Nanobody variants against cytidine deaminase

The target, cytidine deaminase from Alphaproteobacteria: MEQNKALLFSNAKSVFSNAYAPYSKFNVSVSLLGKNTSIYTGVNVENSAFPQGMCAEAAAIGKMVTDGCTEIYEILVMADTKKPTTPCGGCRQRLMEFSKPNTPVYLCNLEGFLEETTMGLLLPGAFDLNTI

The starting nanobody, numbered sequentially along its chain: EVQLVESGGGLVQPGGSLTLSCAASGSTSDIYVMAWYRQAPGKKRELVAGIDKEGYKFYMDSVKGRFTISRDNAKNSVYLQMNSLRAEDTAVYYCTADKNIRGYGIFRIYWGQGTLVTVSS

Computed backbone of the complex, before any changes:
């Protein structure tokens, strides 16, 4: 149901200012619609040891799996930019583990939707043990 | 639990107007978005309009300029003013609320029973 993107937008917006990004000054929030119809939000959590940072996508996935949900139906990514912000390559792989190539991804800023795409378009050569 | 009660549906001629109302009761703390969905026979359920706690409004394209959503946070109520109604607007309209469960950033959606709107001459 593509109509859920407006709910995902509002939920990601509600948590956006909670991001911990003192080093980059770049906040990201994410909303994931689970198969169980719950919506899981996450924000990025930076660390002074930069490799120890956590992307918003990982934070949302951790919450989703802890709640007993392992399937993502829709994804929304929010950043305060004029152009669409996509997940980084590692975060795309994390999301693909729990989604399908046709899973919609909505790229937003605080004012609205900038681009709609799919997980398959973001990660066309995703790692898959069945193809190796 | 959240209970949602819709009202204001009915029969109206094309070009006419209706106001739908929905009141939330029960555990209404942490309701963030209230919205209206509709479903016509044999069609997918679709989001019509929504409004969040801060007043941000969103509408499906076909109703922009004709429908207006508003919210009374003190009454936990949402209203949909529907003007310039068309036969294509005939559907059961459902009120929804999404709730941030204990502030954890996990949102769950609650649905009303629906109210029928019929646009026919």
């Amino acid at each position: 149901m593509e109509q859920n993107k407006a709910l995902l937008f509002s939920n990601a917006k509600s948590v956006f200012s909670n991001a911990y990004a003192p080093y980059s000054k770049f906040n990201v929030s994410v909303s994931l619609l689970g198969k169980n119809t719950s919506i899981y939000t996450g924000v990025n959590v930076e660390n002074s040891a930069f490799p120890q940072g956590m992307c918003a996508e990982a934070a949302a996935i951790g919450k989703m799996v802890t709640d007993g949900c392992t399937e993502i139906y829709e994804i929304l990514v929010m950043a305060d930019t004029k152009k669409p912000t996509t997940p980084c390559g590692g975060c795309r792989q994390r999301l693909m583990e729990f989604s399908k190539p046709n899973t919609p991804v909505y790229l937003c800023n605080l004012e609205g939707f900038l681009e709609e795409t799919t997980m398959g378009l973001l990660l066309p050569g995703a790692f898959d043990l069945n193809t190796i | 639990e959240v209970q949602l009660v819709e009202s204001g549906g009915g029969l109206v001629q094309p070009g006419g107007s209706l106001t739908l109302s929905c009141a939330a009761s029960g555990s209404t703390s942490d309701i963030y978005v209230m919205a209206w969905y509709r479903q016509a026979p044999g069609k997918k359920r679709e989001l019509v309009a929504g409004i969040d706690k801060e007043g941000y409004k969103f509408y499906m394209d076909s109703v922009k300029g004709r429908f207006t959503i508003s919210r009374d946070n003190a009454k936990n109520s949402v209203y949909l003013q529907m003007n310039s109604l068309r036969a294509e607007d005939t559907a059961v309209y459902y009120c929804t609320a999404d709730k941030n469960i204990r502030g954890y950033g996990i949102f769950r959606i609650y649905w009303g029973q629906g109210t029928l709107v019929t646009v026919s001459s």

All structures and binding effects described here were predicted by computation rather than measured.

1. The first trial made Y56V in the nanobody's CDR2, where Tyr56 lay against Phe9 on a target helix. I'd call the mutation neutral for predicted binding, and the starting design remained the parent. Valine made no lasting contact with the target, which suggested that the tyrosine's contact with Phe9 had contributed little.

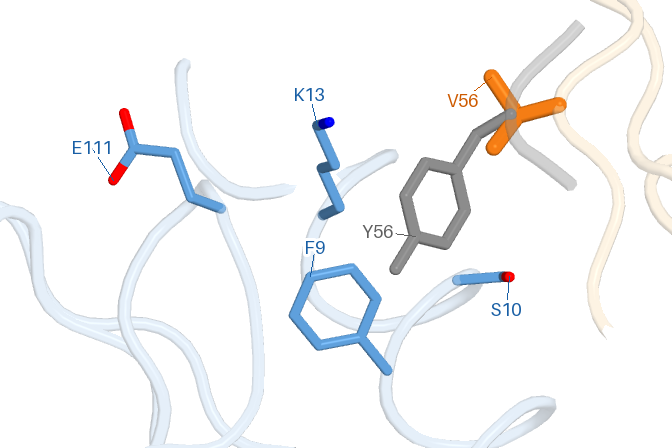
Y56V beside Phe9, Ser10, Lys13 and Glu111, with the old side chain gray, the new one orange and these target residues blue. Here and below, any dashes link polar atoms that lie close in one sampled model; only those that persist from model to model count as bonds in the text.

2. D52M replaced Asp52 in CDR2, which only grazed the target's Ser10 and Lys13. Under this variant, interaction with the target was predicted to be disfavoured, so it was dropped. The complex could not be modelled reliably, but a long, nonpolar methionine may have been a poor neighbour for a hydroxyl and a positively charged amine.

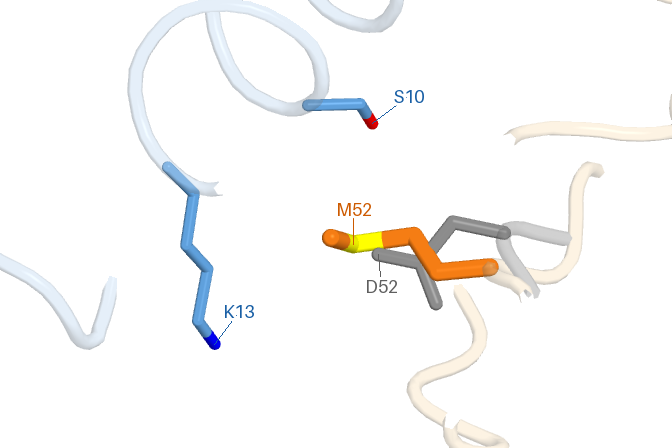
D52M with target residues Ser10 and Lys13.

3. G105W changed Gly105 in CDR3, whose backbone was hydrogen-bonded to Thr41 on a target strand. The variant was predicted to be a worse binder than the parent and was not kept. Tryptophan preserved the bonding to Thr41, reached the target's Ser14 and Val15, and added a backbone hydrogen bond to its Lys63. However, the binder's neighbouring Ile106 lost contact with Lys63, so accommodating the indole may have disturbed the loop's fit.

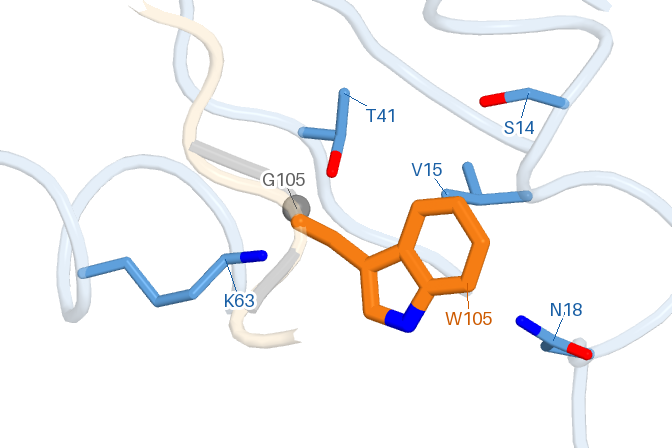
G105W with target residues Ser14, Val15, Asn18, Thr41 and Lys63.

4. R108K altered Arg108 in CDR3, which lightly brushed the target's Ser38. With lysine introduced, predicted binding held steady, and the parent stayed. The new side chain was just as marginally in touch with Ser38, consistent with a peripheral site where either positive residue would serve.

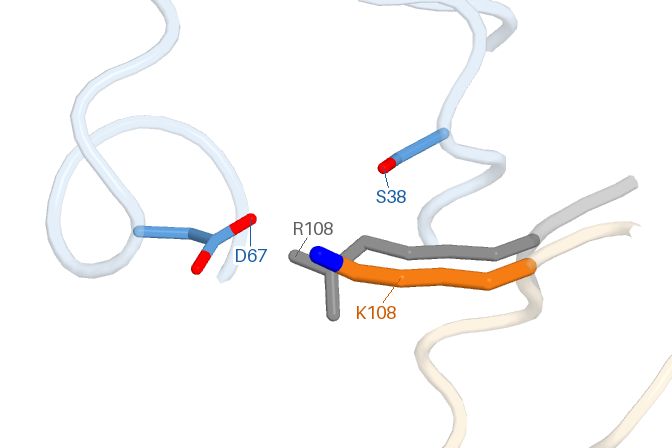
R108K with target residues Ser38 and Asp67.

5. D52N put an amide in place of the carboxylate of the binder's Asp52, on the fringe of the target's Ser10 and Lys13. I'd call this a loser for predicted binding, and Asp52 was retained. No dependable structure emerged. Since asparagine nearly matches aspartate in size, and both it and methionine are uncharged, the negative charge near Lys13 probably mattered.

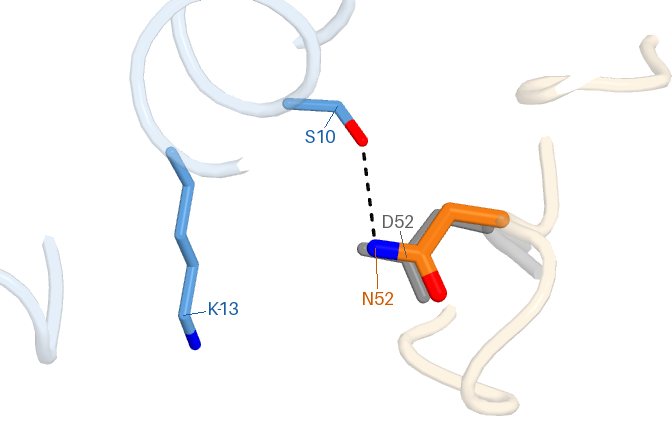
D52N with target residues Ser10 and Lys13.

6. F58L changed Phe58 in CDR2, whose ring rested on Ala6 in a target helix. Under this variant, modelled interaction was strongly disfavoured, and the parent stood. The binder's placement was too uncertain to read new contacts, but a branched leucine may have covered the small alanine less well than a broad, flat ring.

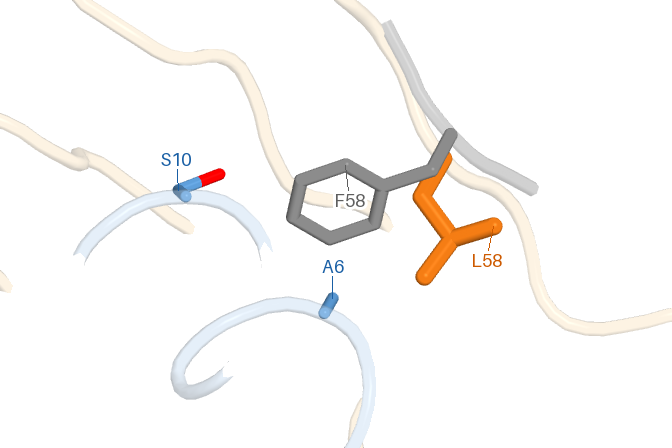
F58L with target residues Ala6 and Ser10.

7. F58N exchanged the same ring over the target's Ala6 for a small polar side chain. This variant was predicted to be a far worse binder than the parent and was discarded. Again there was no trustworthy model. Taken with leucine, the result suggested that the site depended on phenylalanine's size and shape, beyond simple hydrophobicity.

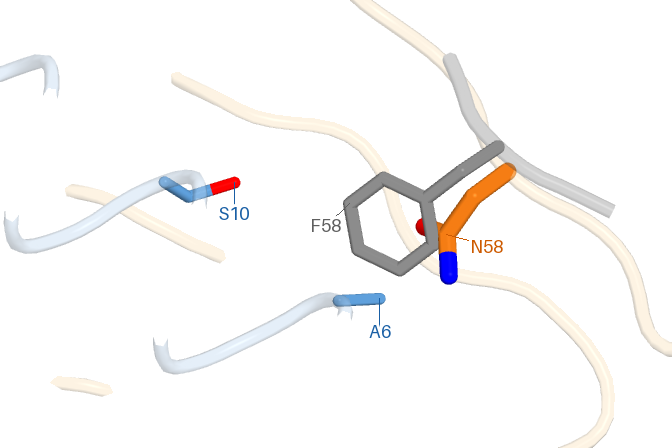
F58N with target residues Ala6 and Ser10.

8. Y104S removed the ring of Tyr104 in CDR3, a residue that hydrogen-bonded through its backbone to the target's Lys63. Introducing serine gave tighter predicted binding, and the variant became the parent. The backbone bond survived, and the binder's Ile106 gained contact with the target's Asp67. A smaller side chain may have let the loop settle more closely against the target.

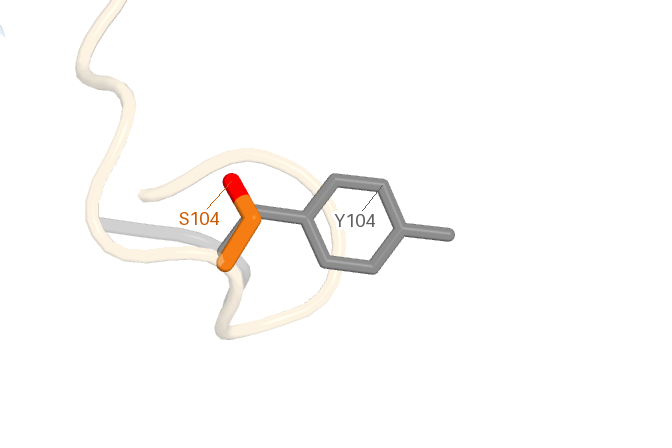
Y104S, with no target residue near enough to be drawn.

9. G105A and I109N came together in CDR3, where Gly105 paired with the backbone of the target's Thr41 and Ile109 leaned on its Leu7. I'd call the pair a heavy loser for predicted binding, and neither was kept. The model left the contacts unresolved. An added methyl could have crowded the backbone pairing, and an amide would be a poor partner for leucine, but the two effects could not be separated.

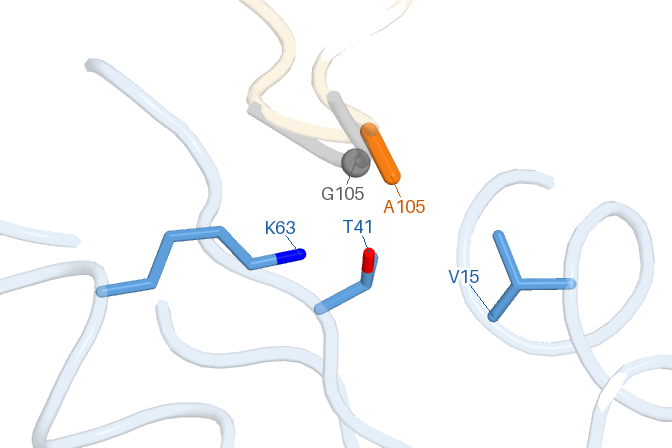
G105A with target residues Val15, Thr41 and Lys63.

10. F58Y in CDR2 was combined with R108W in CDR3. Phe58 covered the target's Ala6, while in this parent Arg108 formed a hydrogen bond to the target's Ser38 and a salt bridge with its Asp67. Under the double mutation, predicted interaction was sharply disfavoured, so the parent stayed. With no reliable geometry, I could not tell whether the added hydroxyl, the exchange of a charge for a bulky indole, or both were responsible.

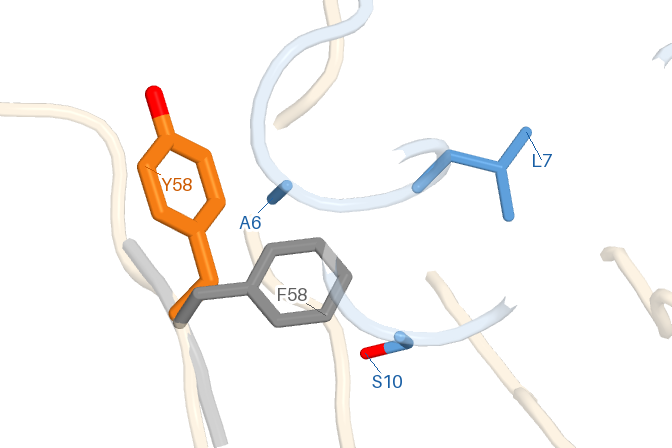
F58Y with target residues Ala6, Leu7 and Ser10.

11. Y32F and D98A each removed a polar group. Tyr32 in CDR1 lay across the target's Ser10 and Ser14, and Asp98 in CDR3 touched its Leu7 and hydrogen-bonded to its Asn11. The variant was computed to be a much worse binder than the parent and was set aside. Phe32 kept only the Ser14 contact, and Ala98 had no stable partner. The target's Leu7 also lost the binder's Ile109 while gaining its Phe58. Losing the bond to Asn11 was a plausible cost, although neither mutation was tested alone.

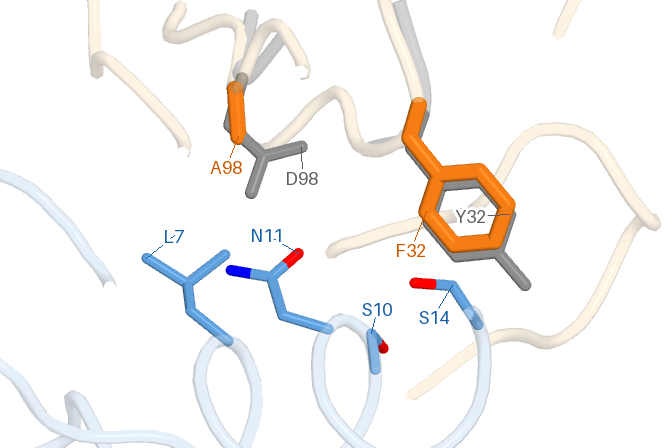
Y32F and D98A with target residues Leu7, Ser10, Asn11 and Ser14.

12. D30N changed Asp30 in CDR1, which had no persistent target contact, and Y56W enlarged Tyr56 in CDR2, against the target's Phe9. With both introduced, predicted binding tightened, and both passed into the new parent. Asn30 remained unengaged, while Trp56 stayed on Phe9. Hydrogen bonds appeared from the binder's framework Tyr37 to the target's Asn4 and from the binder's Asp52 to the target's Ser10, while the binder's Asp98 left the target's Leu7. The broader indole may have seated CDR2 better on the helix, but removing the charge at position 30 could also have contributed.

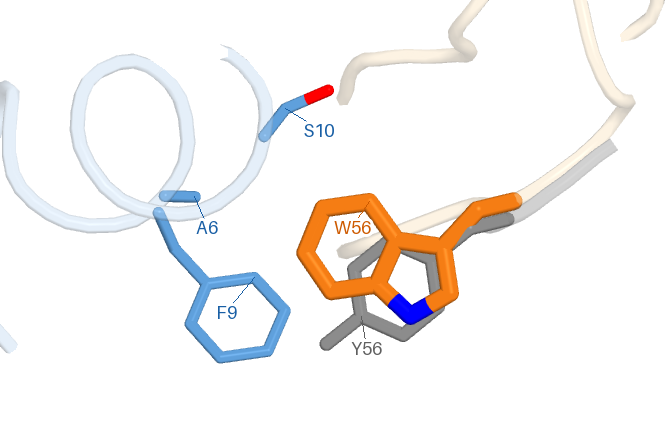
Y56W with target residues Ala6, Phe9 and Ser10.

13. F107S shortened Phe107 in CDR3, which sat against the target's Asn11 and Thr41 and made a main-chain hydrogen bond with its Ile39. I'd call this a loser by a wide margin for predicted binding, and it went no further. The complex could not be placed with confidence. Serine can make the same backbone bond, so the likely loss was the ring filling the space between the target's helix and strand.

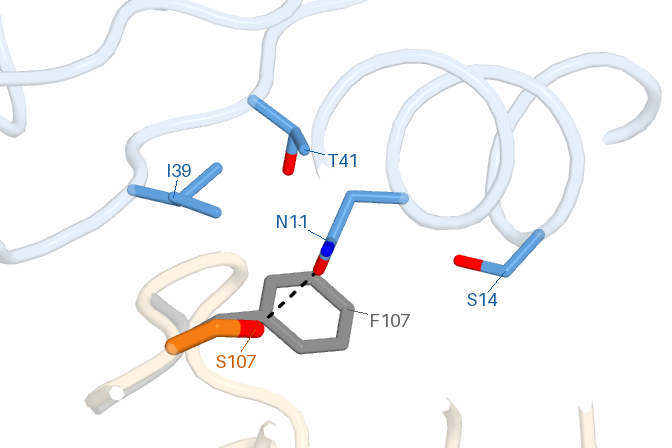
F107S with target residues Asn11, Ser14, Ile39 and Thr41.

14. Y32N replaced Tyr32 in CDR1, which in this parent rested on the target's Ser14. Under this variant, interaction was predicted to be favoured, and it became the parent. Asn32 hydrogen-bonded to the target's Ser10 and Asn11, although the binder's Tyr37 lost its bond to the target's Asn4. A compact amide, able to donate and accept hydrogen bonds, probably suited this polar stretch of helix better than a ring.

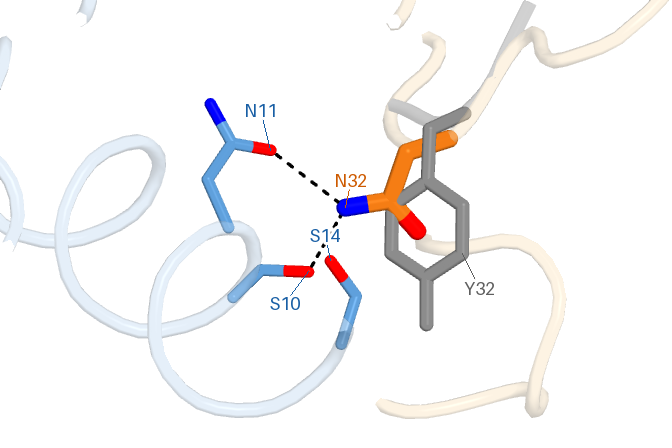
Y32N with target residues Ser10, Asn11 and Ser14.

15. D52Q and G105Q put glutamines into CDR2 and CDR3, where Asp52 hydrogen-bonded to the target's Ser10 and the Gly105 backbone to its Thr41. The variant was modelled as a far worse binder than the parent and was rejected. Its contacts could not be assigned, nor the loss divided between the mutations. Still, the result fitted the earlier suggestions that position 52 preferred a negative charge and position 105 no side chain.

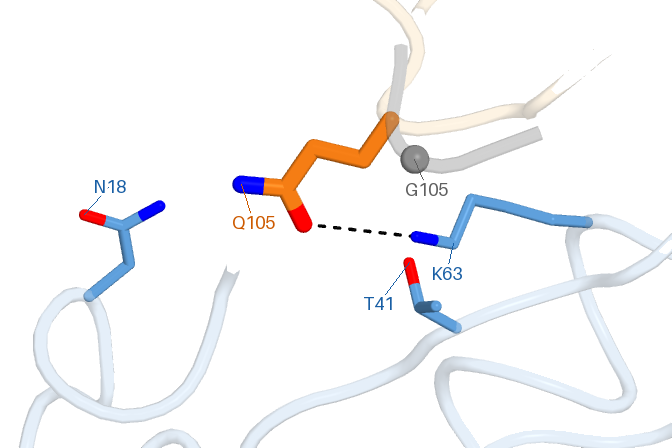
G105Q with target residues Asn18, Thr41 and Lys63.

16. V33T swapped a methyl for a hydroxyl on Val33 in CDR1, by now only skimming the target's Leu7, Ser10 and Asn11. Introducing threonine left predicted binding about level, so valine stayed. Thr33 pressed against Leu7 and hydrogen-bonded to Ser10, and the binder's Asp52 gained a salt bridge with the target's Lys13. Meanwhile the binder's Arg108 lost its bond to the target's Ser38, and the binder's Ile109 came off Leu7. The gains and losses may have cancelled.

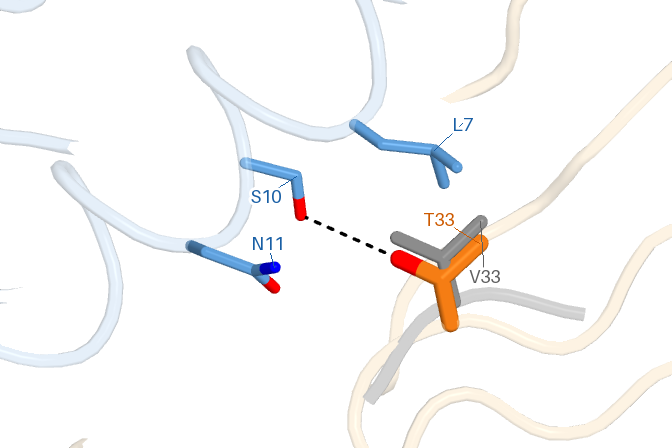
V33T with target residues Leu7, Ser10 and Asn11.

17. R108K was tried again in CDR3, now with Arg108 hydrogen-bonded to the target's Ser38 and salt-bridged to its Asp67. I'd call it neutral for predicted binding, and the parent was unchanged. Lysine held neither contact, implying that they were worth little, perhaps because water competes well for polar groups at the edge of an interface.

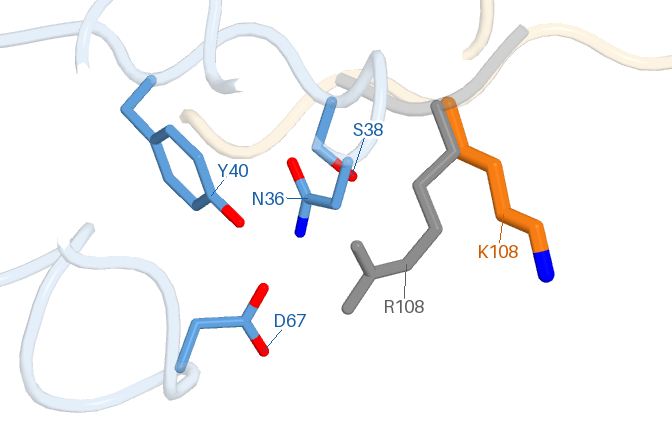
R108K with target residues Asn36, Ser38, Tyr40 and Asp67.

18. D98T replaced Asp98 in CDR3, a hydrogen-bond partner of the target's Asn11. Under this variant, predicted interaction was disfavoured, and aspartate was kept. Threonine made only glancing contact with the target's Leu7 and Asn11, and the binder's Ile109 slipped off Leu7. The same slip had accompanied the variant containing D98A, so the carboxylate may both engage Asn11 and help position CDR3.

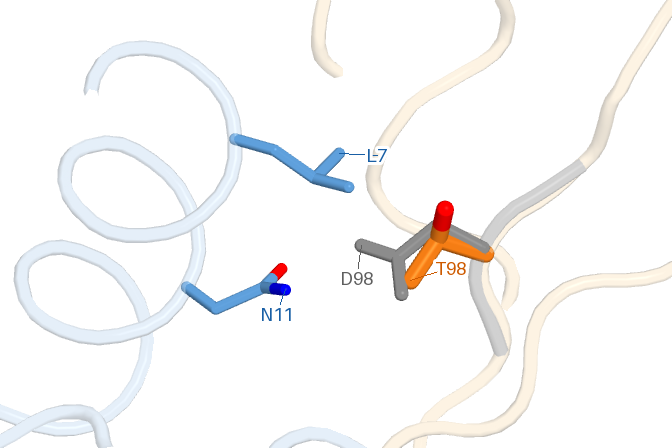
D98T with target residues Leu7 and Asn11.

The best design overall came from trial 14 and carried D30N, Y32N, Y56W and Y104S. It was predicted to bind far better than the start, with a confidently modelled interface.

Its sequence: EVQLVESGGGLVQPGGSLTLSCAASGSTSNINVMAWYRQAPGKKRELVAGIDKEGWKFYMDSVKGRFTISRDNAKNSVYLQMNSLRAEDTAVYYCTADKNIRGSGIFRIYWGQGTLVTVSS

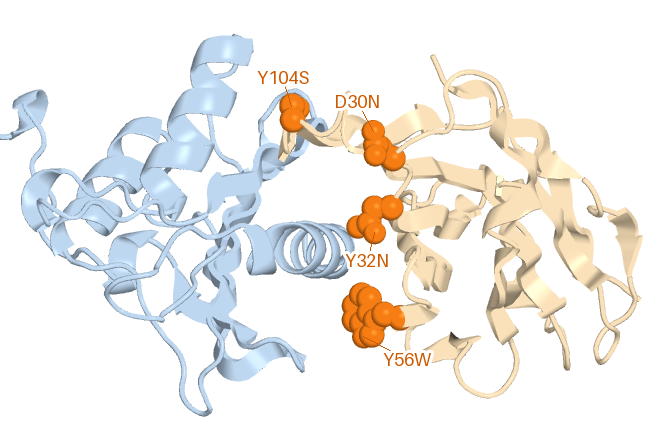
The whole final complex, with the target pale blue, the binder pale orange and the side chains that differ from the start as orange spheres.

Against this target, the predictions favoured a CDR3 that paired its backbone with the strand at the target's Ile39 and Thr41. In the binder, that went with a small serine at 104, glycine at 105 and a phenylalanine ring at 107. Isoleucines supplied nonpolar packing, from 106 onto the target's Tyr40, Lys63 and Asp67 and from 109 onto its Leu7, though neither was tested alone.

Along the helix, the predictions favoured aromatic binder residues, Phe58 and less certainly Trp56, over the target's nonpolar Ala6, Leu7 and Phe9. The target's polar Ser10 and Asn11 were best met by short hydrogen-bonding side chains, the binder's Asn32, Asp52 and Asp98. The changes to avoid in the binder were removing the carboxylates at 52 or 98, losing the rings at 58 or 107, and adding bulk at 105. Threonine at 33 and lysine at 108 were tolerated but brought no predicted gain.